Substitutions in an antibody Fv against abhydrolase domain containing 14A

An exposed helical valine, flanked by glutamines, marks this site on abhydrolase domain containing 14A from neognath birds. All structures and binding outcomes here are computed, with no experiment behind them.

Target: MSGRFALPFLLAHGEQLAGFVPIAPVGTREYSAVQYQQVQTPTLILYGDRDTGLGQQALQSLRHLPKHRVVVLSGAGHACYVDKPEDFHRALLGFLGQLQ

Starting Fv: VH: EVQLQESGPSLVKPSQTLSLTCSVTGDSDTYNAWSWIRKFPGNKLEYMGYINSYLETYYHPSLKSRISITRDTSKNQYYLQLNSVTTEDTATYYCARTNFRYWGQGTSVTVSS VL: DIVLTQSPATLSVTPGDSVSLSCRASQSVSTALHWYQQKSHESPRLLIKYASTLLSGIPSRFSGSGSGTDFTLSINSVETEDFGMYFCQQIKTDPVTFGGGTKLEIK

Numbering is sequential along each chain. Binder residues carry VH or VL, and all others are the target's. Initially that valine, Val34, is enclosed by VH Tyr50, VH Phe100, VL Ile91 and VL Val96. Each mutant is built on and compared with the reference, the best design so far.

We begin with VH Y54R/VL I91T. VH Tyr54, in CDR-H2, packs against and hydrogen-bonds to His68, while VL Ile91, in CDR-L3, lies against Val34 and Gln35. Predicted binding holds steady, and the reference stays. The arginine bonds to the Arg63 backbone, perhaps offset by the nearby like charge, and the threonine keeps Val34 but loses Gln35.

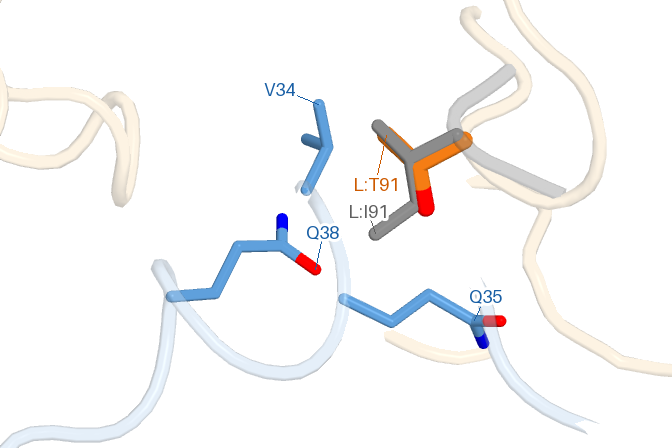
VL I91T with the old side chain gray, the new one orange, and target Val34, Gln35 and Gln38 blue. These views use one predicted model apiece and draw its polar contacts as dashes; a bond that most other predictions lack is treated as absent in the text.

In VH N52D/VL D94S, the old residues only graze Gln37 and Val34, respectively. This mutant is expected to surpass the reference, and both substitutions carry forward. VH Asp52 brushes Gln37 and His64, and VL Ser94 makes no lasting contact. VH Ala33 gains packing on Gln37 and VH Thr98 a backbone hydrogen bond to Gln38, suggesting better seating of the neighboring loops.

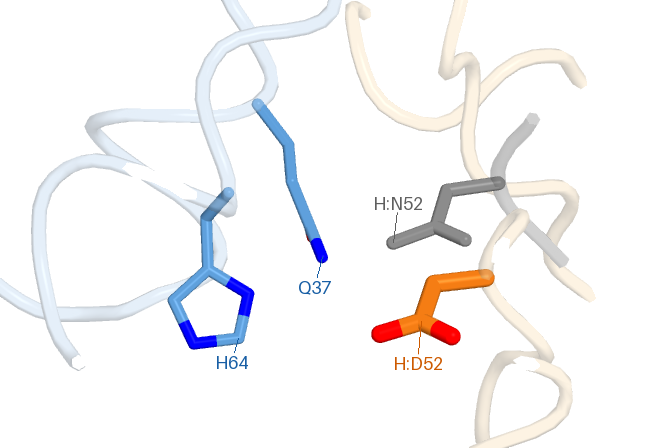
VH N52D beside target Gln37 and His64.

VL L54S/I91T changes a leucine with no stable target contact and the isoleucine now touching Val34, Gln35 and Gln38. It is predicted to bind about as strongly as the reference, which stays. The threonine gains a hydrogen bond to Gln38 as VH Thr98 loses one, plausibly an even trade.

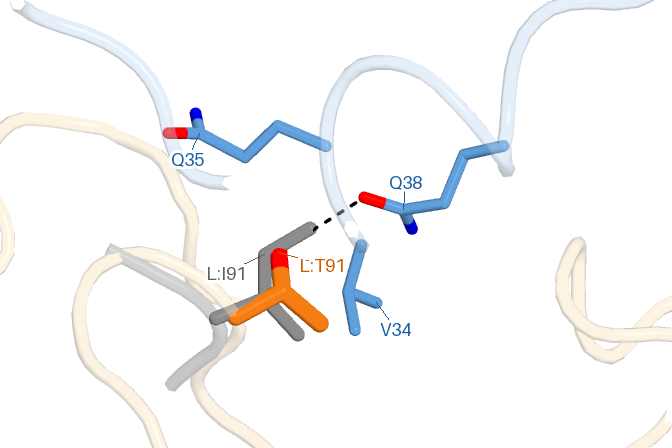
VL I91T among target Val34, Gln35 and Gln38.

VH Y54F/T98K alters the tyrosine against Arg63 and His68 and the CDR-H3 threonine against Val34 and Gln37. The prediction is much weaker binding, with no reliable pose. A long, charged lysine may not fit against the helix, though the missing tyrosine hydroxyl could also matter.

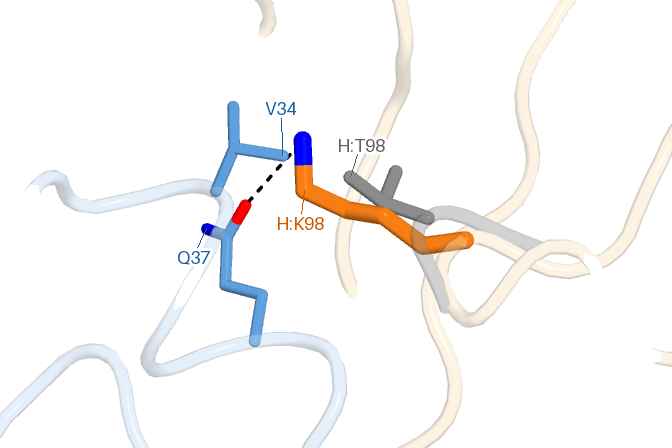
VH T98K with target Val34 and Gln37.

VH Y50T/VL Y50V replaces two tyrosines: the first covers Val34 and Gln37, while the second covers Leu11 and Ala12 and hydrogen-bonds to Gln35. The reference is predicted to remain the better binder. The threonine merely skims Gln37, the valine retains only Ala12, and VH Phe100 leaves Val34. The short side chains apparently cannot cover the same surface.

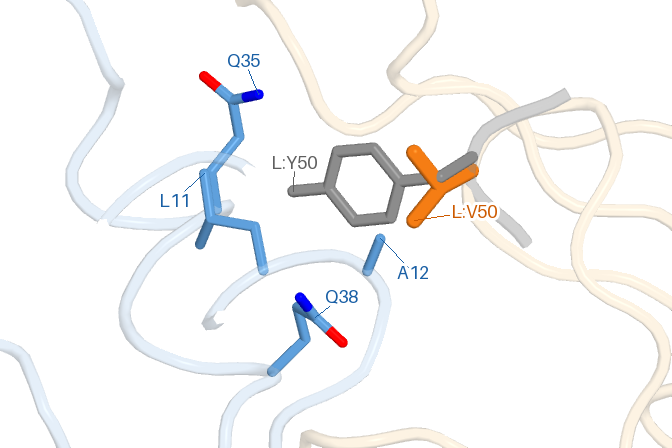
VL Y50V with target Leu11, Ala12, Gln35 and Gln38.

VH N32V/R97L changes an asparagine hydrogen-bonded to Gln40 and an arginine grazing it. Against the reference, it loses on computed binding. The valine rests on Pro66 and the leucine finds no steady partner, so depriving Gln40 of polar company may be the cost.

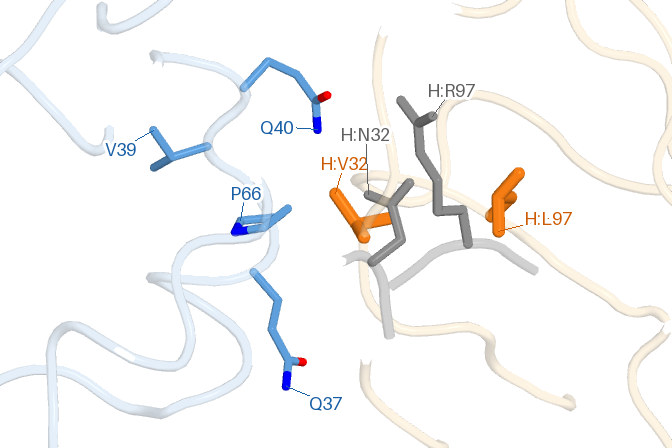
VH N32V/R97L near target Gln37, Val39, Gln40 and Pro66.

VH D52L/N99S replaces the aspartate near Gln37 and His64 and an asparagine lying against Gln38. Predicted binding is far lower. The leucine packs against Gln37 and the serine against Gln38, but VH Asn32 and VH Thr98 lose their hydrogen bonds and VH Tyr50 leaves Val34. Hydrophobic bulk in this polar spot may displace the surrounding loops.

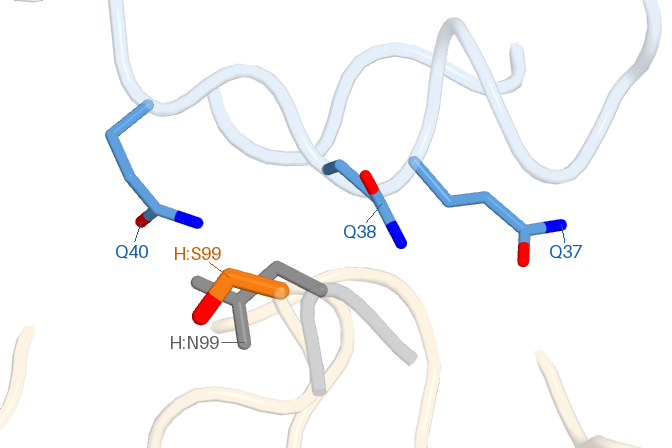
VH N99S with target Gln37, Gln38 and Gln40.

VH D52N/T98V reverts that aspartate and changes the threonine on Val34 and Gln37. It is expected to fall short of the reference. Both new residues touch only Gln37, while VH Ala33 loses Gln37 and VH Phe100 loses Val34. Since both substitutions nearly preserve shape, the charge, the hydroxyl or both probably matter.

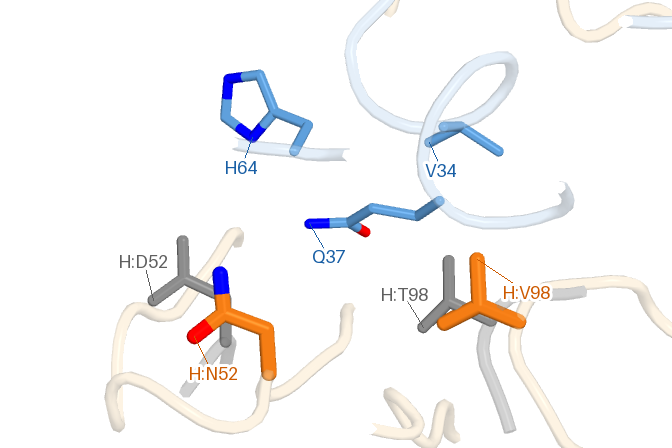
VH D52N/T98V with target Val34, Gln37 and His64.

VH A33K/F100Y enlarges an alanine against Gln37 and a phenylalanine against Val34 and Gln38. The mutant is predicted to bind far less strongly. There is no trustworthy pose to inspect, but a lysine could well overfill the alanine's space.

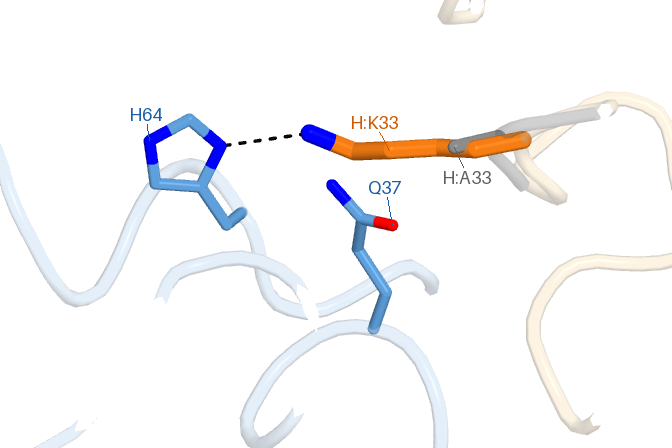
VH A33K beside target Gln37 and His64.

In VH Y31P/E56D, the tyrosine lies on Pro66 and His68 and shares a main-chain hydrogen bond with Pro66, while the glutamate forms a salt bridge with Arg63. Modelled binding comes out weaker than the reference's. The aspartate preserves the bridge, but the proline keeps only the Pro66 packing. Its lack of both an amide hydrogen and an aromatic ring is the likelier cause.

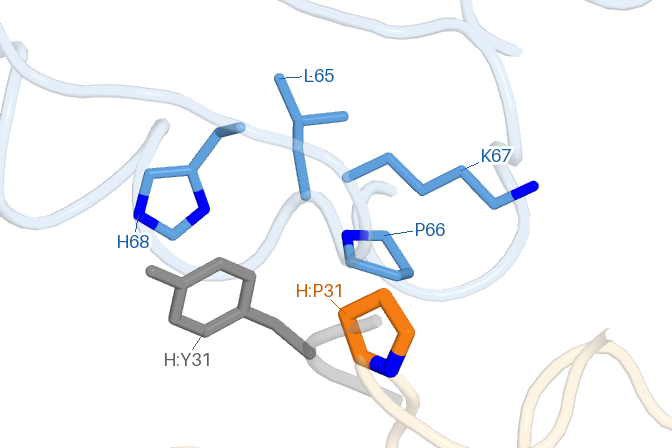
VH Y31P along target Leu65, Pro66, Lys67 and His68.

VH T30A/Y54K changes the threonine on Lys67 and the tyrosine on Arg63 and His68. The reference is expected to stay ahead. The alanine loses contact, the lysine just reaches His68, and the VH Ala33 packing and VH Thr98 hydrogen bond disappear. Arginine was tolerated at VH 54, so lost packing seems a better explanation than charge alone.

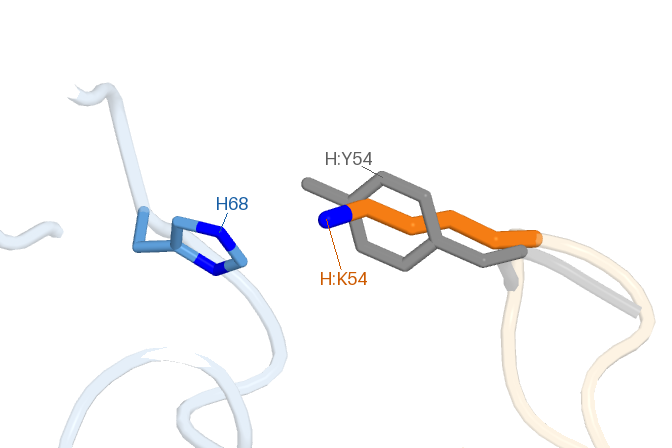
VH Y54K near target His68, with the old binder laid onto the new pose.

VH D52N/VL K92L removes the charge near Gln37 and His64 and a lysine that hydrogen-bonds to the Glu30 backbone. It loses heavily on predicted binding, and no dependable pose emerges. Other designs with VH Asn52 do dock, which casts suspicion on the leucine or the combination.

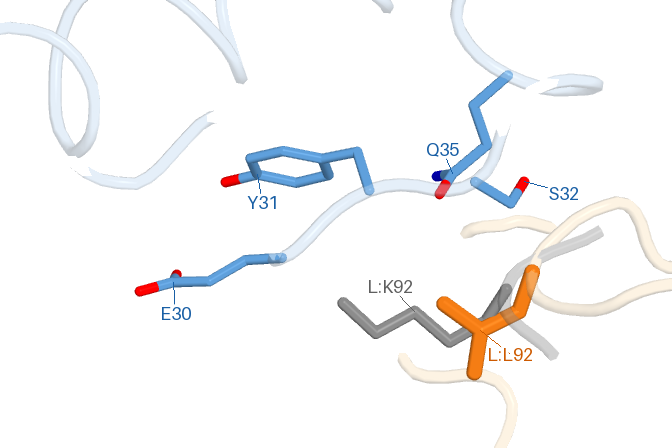
VL K92L with target Glu30, Tyr31, Ser32 and Gln35.

VH F100Y/VL Y50M alters the phenylalanine on Val34 and Gln38 and the tyrosine on Leu11, Ala12 and Gln35. Computed binding is about level, and the reference stays. Both new side chains touch only lightly and VL Lys92 loses its hydrogen bond, so the contacts do not explain the tie. It does point toward VH Lys33 as the trouble in VH A33K/F100Y.

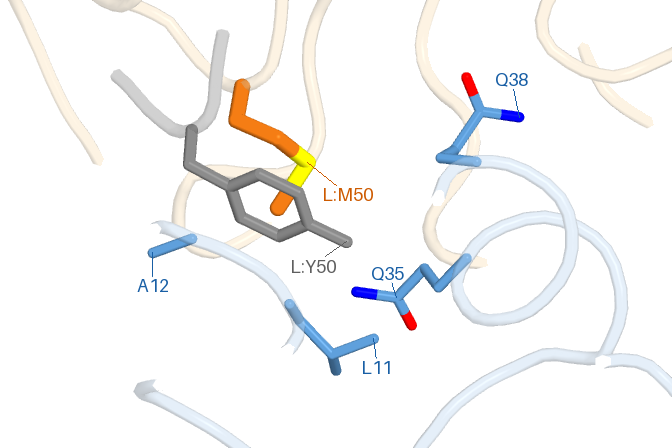
VL Y50M with target Leu11, Ala12, Gln35 and Gln38.

In VH N99D/VL A32S, the asparagine lies against Gln38 and the CDR-L1 alanine skims Gln35. The mutant is expected to beat the reference, and both substitutions are kept. The aspartate retains Gln38 and hydrogen-bonds to Gln40, while the serine bonds to Gln35. Satisfying these amides seems to outweigh losses that include VH Phe100 on Val34.

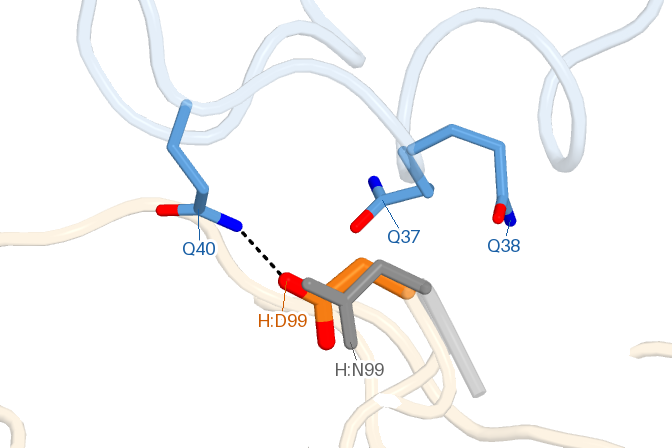
VH N99D with target Gln37, Gln38 and Gln40.

VH T98V/VL I91L changes two residues on Val34, the threonine also packing against Gln37 and the isoleucine against Gln35 and Gln38. It is predicted to bind less strongly. The valine again loses Val34, the leucine loses Gln35, and CDR-H1 gives up contacts with Pro66 and Lys67. Despite new packing on Gln40, the Fv appears less well seated.

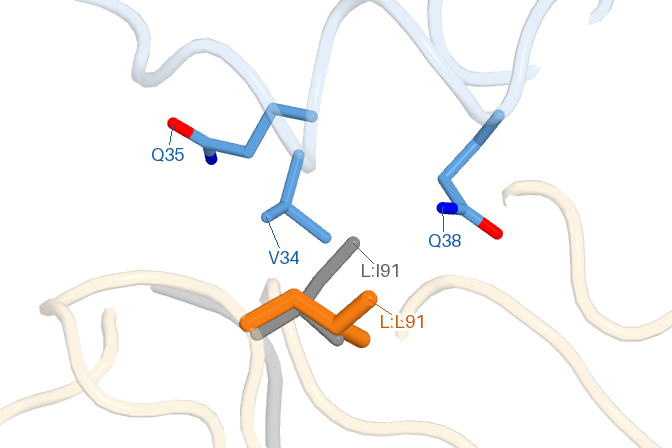
VL I91L among target Val34, Gln35 and Gln38.

VL S94D/P95H changes two CDR-L3 residues without steady target contacts. It is predicted to bind tighter and becomes the reference. The restored aspartate now packs against Val34 and hydrogen-bonds to its backbone, although VL Ile91 loses Gln38. The histidine makes no lasting contact, but removing proline may let the loop place an aspartate that originally only grazed the target.

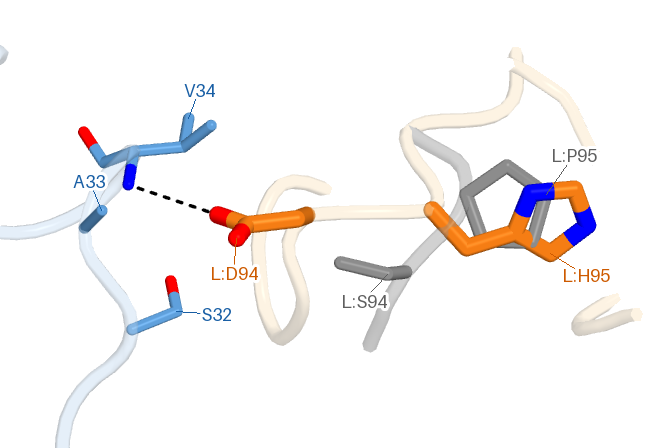
VL S94D/P95H beside target Ser32, Ala33 and Val34.

This is the best design overall, predicted to bind far better than the start. It carries VH N52D/N99D and VL A32S/P95H.

Final Fv: VH: EVQLQESGPSLVKPSQTLSLTCSVTGDSDTYNAWSWIRKFPGNKLEYMGYIDSYLETYYHPSLKSRISITRDTSKNQYYLQLNSVTTEDTATYYCARTDFRYWGQGTSVTVSS VL: DIVLTQSPATLSVTPGDSVSLSCRASQSVSTSLHWYQQKSHESPRLLIKYASTLLSGIPSRFSGSGSGTDFTLSINSVETEDFGMYFCQQIKTDHVTFGGGTKLEIK

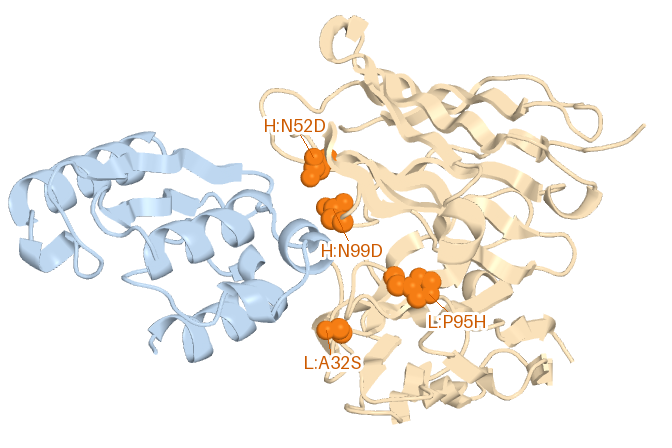
The final complex, with the target pale blue, the binder pale orange and side chains that differ from the start as orange spheres.

For this target, the predictions favor a snug enclosure of Val34 by VH Tyr50, VH Thr98, VL Ile91 and VL Val96, with VL Asp94 reaching its backbone. They favor compact polar partners for the glutamines: VL Ser32 for Gln35, VL His34 for Gln38, and VH Asn32 and VH Asp99 for Gln40, with small VH Ala33 and acidic VH Asp52 near Gln37. At the edges, VH Tyr31 covers Pro66, VH Tyr54 covers Arg63, and VL Tyr50 covers Leu11 and Ala12, while salt bridges join VH Glu56 to Arg63 and VL Lys49 to Glu15. Threonine at VL 91, methionine at VL 50 and tyrosine at VH 100 appear tolerable.

With the caution that every substitution came paired, the predictions disfavor lysine at VH 33 or 98, valine at VH 32 or 98, leucine at VH 52 or VL 92, proline at VH 31, and shrinking both Tyr50 side chains of the Fv at once.